# Nanobody edits against a Calditrichota DUF721 domain-containing protein

The target was a DUF721 domain-containing protein from Calditrichota.

Target sequence: MMARHRRTEKHIRDVLLGLFKQMGMKERFEENLSIAFWDVTVGKEIARHTEPYKVADGILFVRVDNDVWRTELTYMKNEILHKLNRKIGKKAITEIKFY

Starting nanobody, numbered sequentially along the chain: EVQLVESGGGLVQAGGSLGLSCSASGLISIALLMGWYRQAPGKQREFVARITITGDIVYADTVKGRFTISRDNAKNTVYLQMNSLKPEDTAVYYCSSYFVGLGRYWGQGTLVTVSS

Predicted starting complex, target first:
């Protein structure tokens, strides 16, 4: 199951890369994967309280629906950042800002 | 300019069903996220559901099992099928989409009223 899940994600990544190349957006491809992969990276419990809002200059901006989760996610920031960049396949995101 | 337009809102009896759609127009790109939010009178806007370009779906607990989100990537359109509607589902429903290179956009909203 885990190997099949990783192969499915690799296939989706390859399709997205092709689409970004066709649109002339290759340089922004890796950081934009943070938007697409947020939910799967953090899991559904965190995802339903968060919204990946925008990405620019290696910074992912995430809206959070309450102060308790905003505080908890701030403490978890480095763990999430490492997981997100591992899913992306490179260090595309250097910072997450929670709102 | 990108415009998101919701349609399908209206009045429905409790226990009924309603389908919403939201289409993007204007200078658009690839939608990485598409989703639905709602705001009841006097309340804060709340998350309902979202779907990523990779097909990952998240629902709010209050709608899970009753609502189904889907998307048509070729048309940049997102749908919300609402079944087993309750009076507490009464709200203005907003769609939102994040487009590569353009950012996040919001529709103007469509009213759903569920009468008991």
């Amino acid at each position: 199951m885990m190997a099949r899940h990783r192969r499915t994600e690799k296939h989706i990544r390859d399709v997205l890369l092709g689409l970004f190349k066709q649109m002339g957006m290759k340089e922004r491809f890796e950081e934009n994967l943070s938007i697409a992969f947020w939910d799967v990276t953090v899991g559904k419990e965190i995802a339903r309280h968060t919204e990946p809002y925008k990405v620019a200059d290696g910074i992912l901006f995430v809206r959070v629906d309450n102060d308790v989760w905003r505080t908890e996610l701030t403490y978890m920031k480095n763990e999430i950042l490492h997981k997100l960049n591992r899913k992306i396949g490179k260090k595309a995101i250097t910072e997450i800002k929670f709102y | 300019e990108v415009q998101l337009v919701e349609s399908g809102g209206g009045l429905v009896q409790a226990g009924g069903s309603l389908g919403l759609s939201c289409s993007a127009s204007g200078l658009i790109s690839i939608a990485l996220l598409m989703g639905w939010y709602r705001q009841a009178p006097g309340k804060q806007r709340e998350f309902v559901a979202r779907i990523t370009i990779t097909g990952d779906i998240v629902y709010a607990d209050t709608v899970k099992g009753r609502f189904t989100i889907s998307r048509d990537n070729a048309k940049n359109t997102v749908y919300l099928q609402m079944n087993s509607l309750k009076p507490e589902d009464t709200a203005v429903y907003y769609c939102s989409s994040y487009f590569v290179g353009l950012g996040r956009y919001w529709g103007q909203g469509t009213l759903v009223t569920v009468s008991s």

All structures and binding effects were computed rather than measured, and may be mistaken.

## The CDR loops on the target's helices and strands

With Leu32Ser/Thr52Ile/Ile57Glu, predicted affinity fell far below that of the starting design, the first incumbent. The binder's CDR1 Leu32 had packed against target Asn32 and Ile35, while in CDR2, Thr52 grazed target Ala36 and Asp39, and Ile57 grazed target Lys44. The candidate had no reliable pose, and the edits could not be separated.

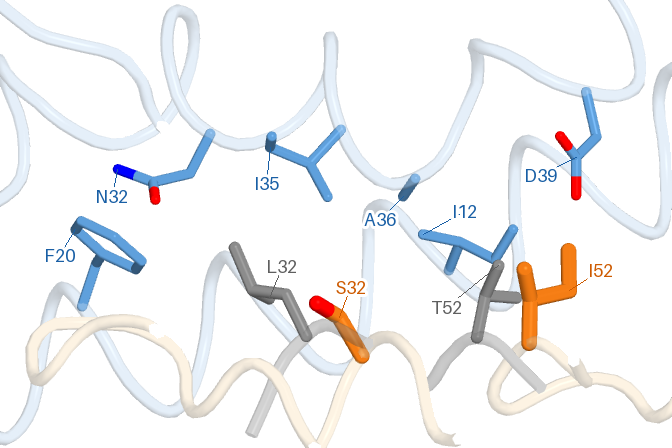
Leu32Ser and Thr52Ile near target Asn32, Ile35, Ala36 and Asp39, with old side chains gray, new ones orange and target residues blue. Each close-up shows one of several predicted models, with close polar atoms joined by dashes; the description keeps to bonds found in a majority of the models.

The Thr52Phe/Tyr98Phe/Val100Ile candidate showed a large predicted loss of affinity. In the incumbent's CDR3, Tyr98 lay against target Ile35, Tyr53 and Lys54, and Val100 against target Phe20. Both CDR3 edits were conservative, making the bulk added at 52 a plausible cause, but no dependable complex emerged to confirm it.

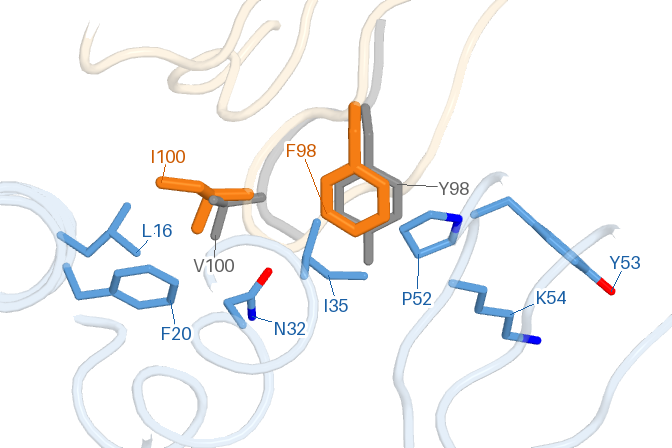
Tyr98Phe and Val100Ile near target Phe20, Ile35, Tyr53 and Lys54.

Once Leu33Gly/Ile57Val/Tyr98Leu was introduced, the modelled binding was about as tight as before, and the incumbent stayed. Binder Gly33 gave up leucine's packing on target Ile35 and Pro52, Val57 still brushed target Lys44, and Leu98 kept target Ile35 and Tyr53 but not Lys54. New contacts, from binder Ser29 to target Met25 and from binder Val100 to target Arg28 and Asn32, may have offset the losses.

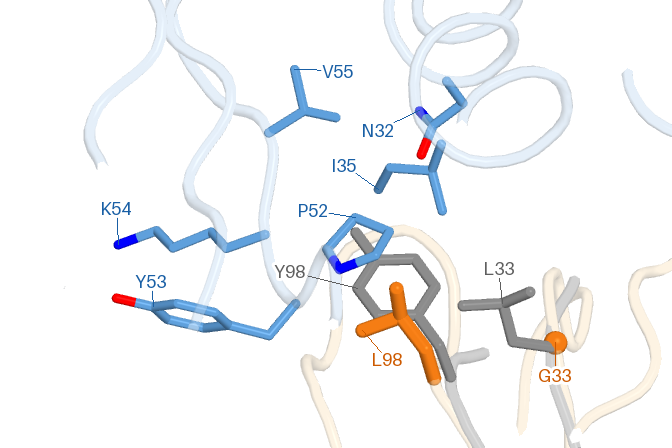
Tyr98Leu and Leu33Gly near target Ile35, Pro52, Tyr53 and Lys54.

Thr52Tyr, computed against the incumbent, was negative for binding. Where threonine had only skimmed target Ala36 and Asp39, tyrosine packed on both and hydrogen-bonded to Asp39. These gains did not explain the decline, though the ring may have crowded the helix.

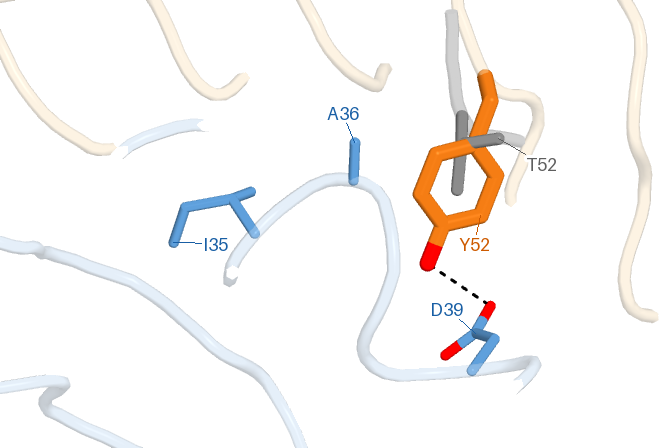
Thr52Tyr beside target Ile35, Ala36 and Asp39.

Against the incumbent, Arg50Gln/Tyr98Leu/Val100Met was predicted to lose heavily on binding. The binder's CDR2 Arg50 had formed a salt bridge with target Asp39 and hydrogen bonds to the backbone of target Ala47 and Thr50. Shorter, neutral glutamine could not replace that salt bridge, a possible reason that no convincing pose was found, although the CDR3 edits may have contributed.

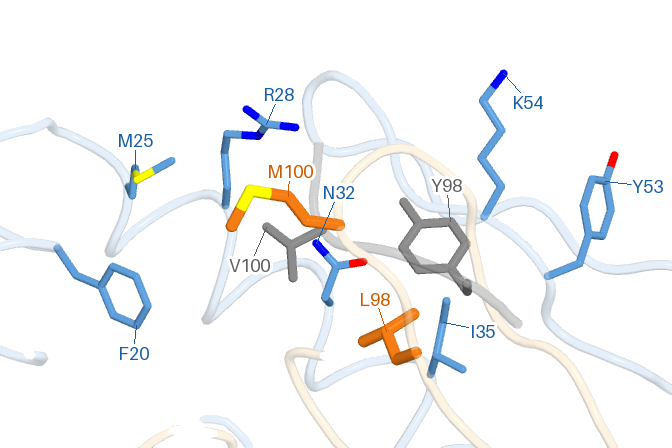
Tyr98Leu and Val100Met near target Phe20, Asn32, Ile35 and Tyr53.

## CDR3 at the target's strands

Arg104Gln was a predicted improvement and was carried forward in a new incumbent. The CDR3 arginine had packed on target Glu51 and Tyr53, with a salt bridge to Glu51 and a hydrogen bond to the Pro52 backbone. Glutamine instead hydrogen-bonded to target Glu51 and Arg63, while binder framework Arg45 took up a salt bridge with Glu51 and binder Tyr98 lost touch with target Lys54. A neutral amide, which both donates and accepts hydrogen bonds, probably suited this pair of opposite charges better.

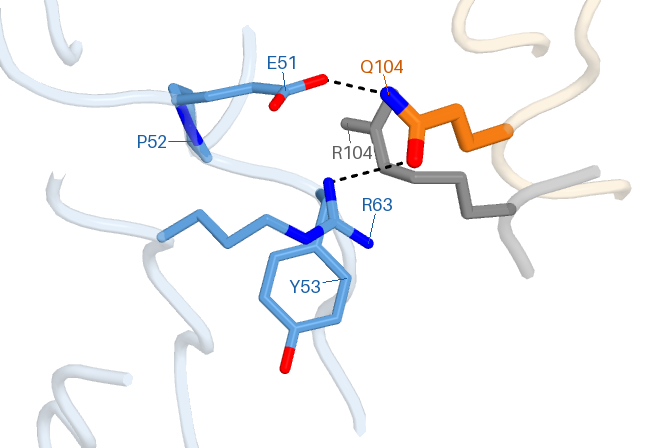
Arg104Gln among target Glu51, Pro52, Tyr53 and Arg63.

## CDR contacts around target Ile35, Asp39 and Glu51

With Leu32Pro/Thr52Ile/Tyr59Met, expected affinity dropped steeply, and no trustworthy pose remained. In the new incumbent, Leu32 packed on target Leu16, Asn32 and Ile35, Thr52 rested on target Asp39, and CDR2 Tyr59 grazed target Arg48. Proline could have distorted CDR1, or isoleucine crowded the helix, but neither was tested alone.

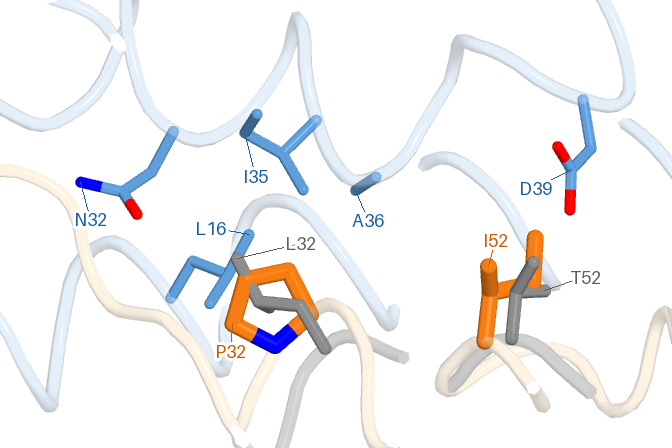
Leu32Pro and Thr52Ile near target Leu16, Asn32, Ile35 and Asp39.

The Ser96Gly candidate reached rough parity in predicted affinity and was not adopted. This CDR3 serine had made only glancing contact with target Glu51, and glycine made no lasting contact, suggesting that the hydroxyl contributed little.

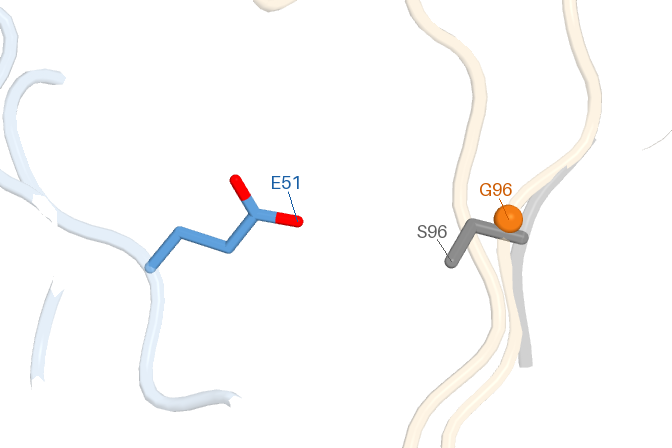
Ser96Gly beside target Glu51.

Once Thr52Lys was introduced, the nanobody became a much weaker binder in the prediction. Lysine replaced threonine's packing on target Asp39 with a salt bridge and hydrogen-bonded to the target Ile35 backbone. Binder Thr54 gained target Phe37, but binder Ile30, Leu33 and Ile53 lost target Leu16, Pro52 and Ile12, respectively. The long side chain apparently shifted the loops at the expense of hydrophobic packing.

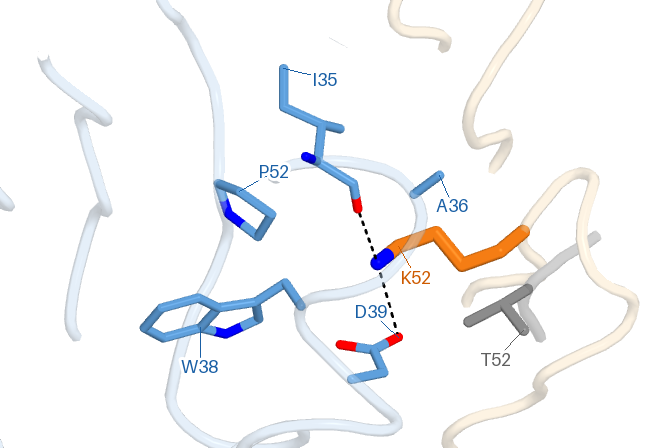
Thr52Lys near target Ile35, Ala36, Asp39 and Pro52.

Tyr98Asp, computed against the incumbent, was strongly negative for binding. The ring had packed on target Ile35 and Tyr53, whereas aspartate only brushed them and Pro52. The salt bridge from binder Arg45 to target Glu51 also disappeared, as did packing of binder Thr54 on target Glu9. A short, charged group was probably a poor match for this hydrophobic patch.

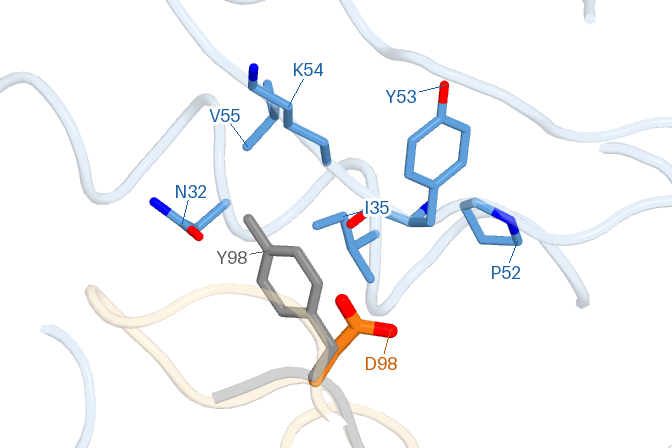
Tyr98Asp near target Ile35, Pro52 and Tyr53.

Against the incumbent, Leu32Ser/Leu33Phe/Arg50Asp likely lost on binding by a wide margin. It altered both CDR1 leucines that lay on target Ile35 and put a negative charge where arginine had paired with target Asp39. Repulsion was a plausible factor, but the candidate could not be placed reliably.

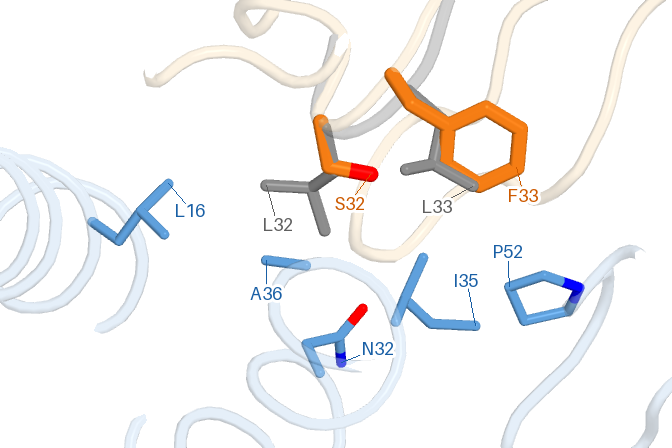
Leu32Ser and Leu33Phe, overlaid on the incumbent's pose, near target Asn32, Ile35 and Pro52.

Leu32Tyr/Ile57Phe/Tyr98Asp was a major predicted setback, with no credible pose. It enlarged the binder residues facing target Asn32 and Lys44 and again removed the ring from target Ile35 and Tyr53. Tyr98Asp had been costly alone and may have sufficed.

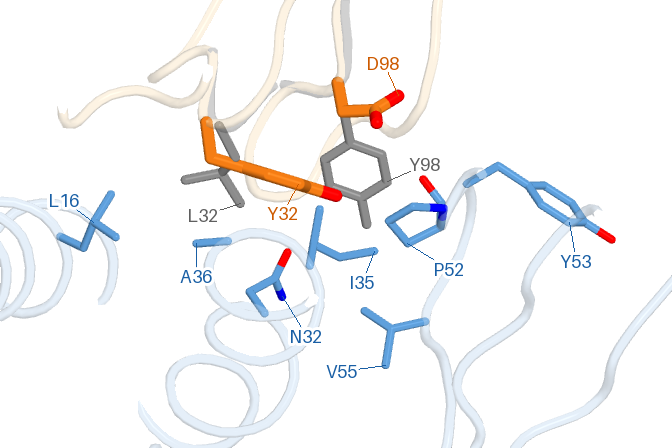
Leu32Tyr and Tyr98Asp, overlaid on the incumbent's pose, near target Asn32, Ile35 and Tyr53.

With Arg50His alone, predicted affinity fell sharply and the binding mode became uncertain. Histidine is shorter and mostly uncharged, so it presumably could not link target Asp39 to the backbone of Ala47 and Thr50 as arginine had.

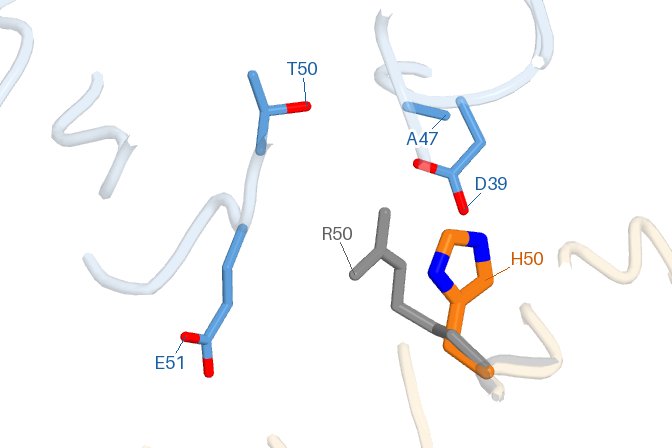
Arg50His, overlaid on the incumbent's pose, near target Asp39, Ala47 and Thr50.

The Arg50His/Tyr98Met/Val100His candidate gave a large computed loss of affinity and no dependable pose. Because Arg50His had done the same alone, little could be learned about methionine facing target Ile35 and Tyr53, or histidine facing target Phe20.

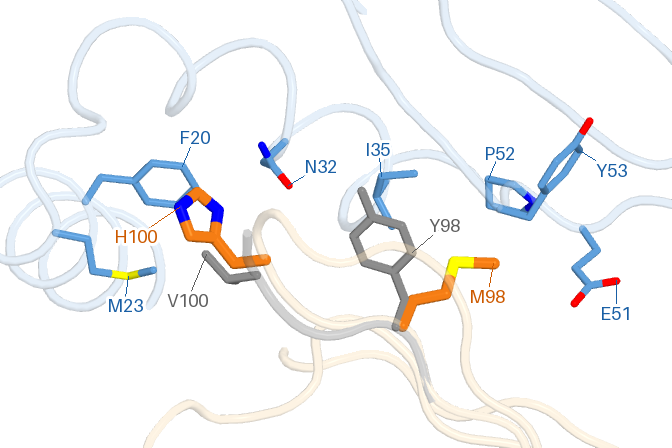
Val100His and Tyr98Met, overlaid on the incumbent's pose, near target Phe20, Ile35 and Tyr53.

## CDR1 and neighboring loops at the helical face

Once Leu32Tyr was introduced by itself, the nanobody was predicted to bind far more weakly. Leucine had fitted among target Leu16, Asn32 and Ile35. No reliable complex was obtained with tyrosine, whose rigid ring may have been too large for that space.

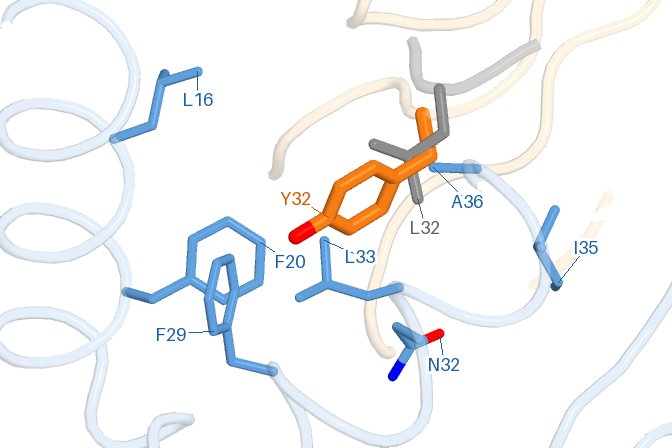
Leu32Tyr among target Leu16, Phe29, Asn32 and Ile35.

Leu33Glu/Val58Ala/Gly101Phe, computed against the incumbent, was markedly negative for binding. It placed a charge where leucine had met target Ile35 and Pro52, trimmed the CDR2 valine lying on target Asp39, Ala47 and Arg48, and added a CDR3 ring where glycine had skimmed target Met25 and Asn32. Any of these could have accounted for the lack of a settled pose.

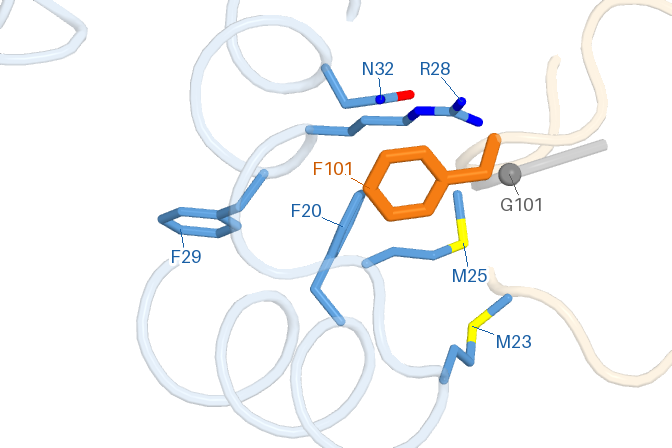
Gly101Phe, overlaid on the incumbent's pose, near target Met25, Phe29 and Asn32.

Against the incumbent, Leu32Trp was expected to lose badly on binding. Tryptophan kept target Leu16 but exchanged Asn32 and Ile35 for target Phe29, Leu33 and Ala36. Binder Tyr98 gained a hydrogen bond to target Asn32, while the binder's own Leu33 lost target Pro52. As with tyrosine, the ring seemed too bulky for CDR1 to sit as before.

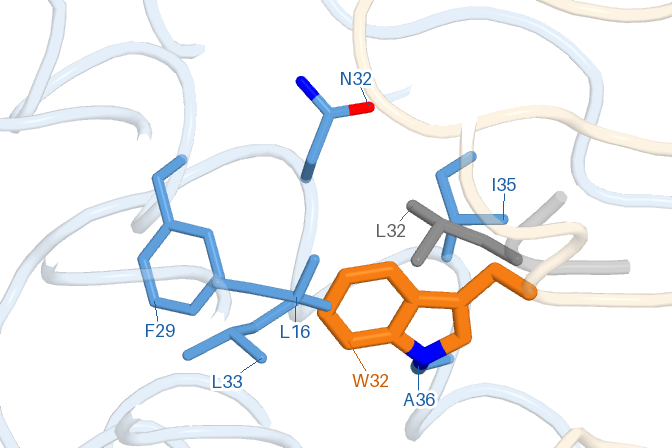
Leu32Trp among target Leu16, Phe29, Leu33 and Ala36.

## CDR2 and flanking loops around target Ala36

Ile28Thr/Thr52Ala/Tyr98Phe was a predicted improvement, and all three edits joined Arg104Gln in the incumbent. CDR1 position 28 made no sustained contact before or after. Binder Ala52 left target Asp39 and only grazed Ala36, while Phe98 kept target Ile35 and Tyr53.

Binder Thr54, Asp56 and Val100 gained packing on target Phe37, Val40 and Phe29, respectively. Binder Leu32 lost target Leu16, Ile53 lost target Ile12, and framework Tyr37 lost its hydrogen bond to target Glu51. The smaller residue at 52 may have let CDR2 settle against the helix, but no edit could be credited individually.

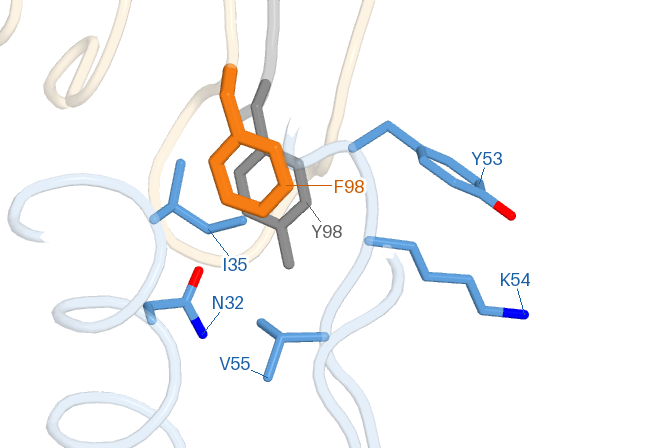
Tyr98Phe near target Asn32, Ile35 and Tyr53.

With Leu32Gly/Leu33Lys/Arg50Tyr, predicted affinity fell far below the incumbent's, and the pose was unresolved. The edits removed leucine's packing on target Asn32 and Ala36, put a charge beside target Ile35 and Pro52, and eliminated the salt bridge to target Asp39. The outcome matched every other replacement of binder Arg50, though the CDR1 edits could have added to it.

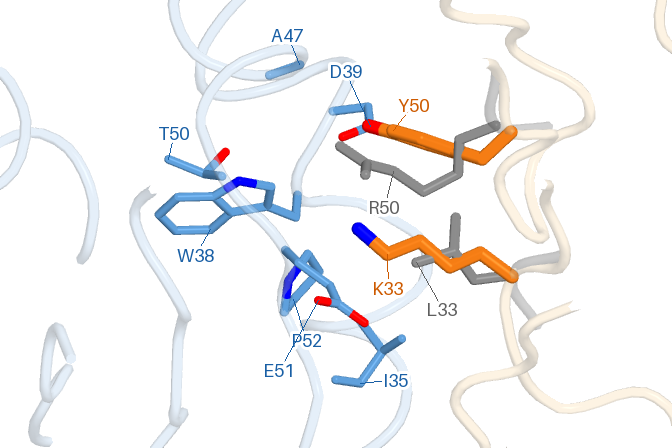
Arg50Tyr and Leu33Lys, overlaid on the incumbent's pose, near target Ile35, Asp39, Ala47 and Pro52.

## The interface as a whole

The best design carried Ile28Thr/Thr52Ala/Tyr98Phe/Arg104Gln. It had a confidently modelled interface and was predicted to bind far better than the starting nanobody.

Its sequence was: EVQLVESGGGLVQAGGSLGLSCSASGLTSIALLMGWYRQAPGKQREFVARIAITGDIVYADTVKGRFTISRDNAKNTVYLQMNSLKPEDTAVYYCSSFFVGLGQYWGQGTLVTVSS

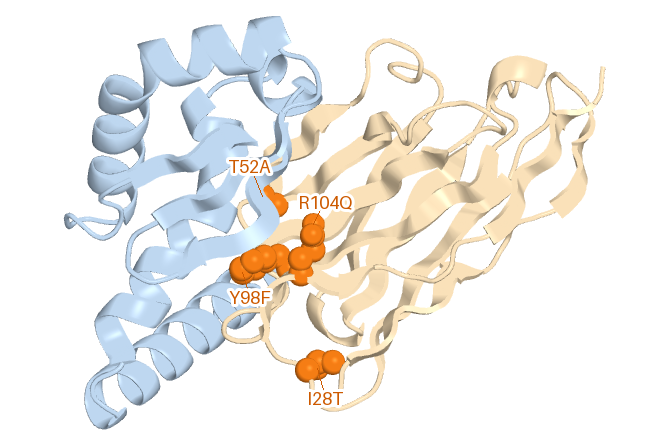
The final complex, with the target pale blue, the binder pale orange and side chains that differ from the start shown as orange spheres.

The predictions favored arginine at binder position 50, linking target Asp39 to the backbone of Ala47 and Thr50. They favored leucine at 32 against the helix bearing target Asn32, and a hydrophobic residue at 98 on target Ile35 and Tyr53, where tyrosine, phenylalanine and leucine all appeared workable. Position 52 seemed to need a small side chain, and at 104 neutral glutamine was preferred to arginine beside target Glu51 and Arg63.

Supporting contacts, none tested by a single edit, came from binder Val100 on target Phe20 and Phe29, and from binder Phe47, Val58 and Asp61 around target Arg48. Binder Leu33 lay on target Ile35 and Pro52, although glycine was tolerated there in one combination.

The predictions argued against replacing binder Arg50, placing large aromatic rings at 32 or aspartate at 98, and enlarging 52, even when the larger residue added a hydrogen bond or salt bridge to target Asp39.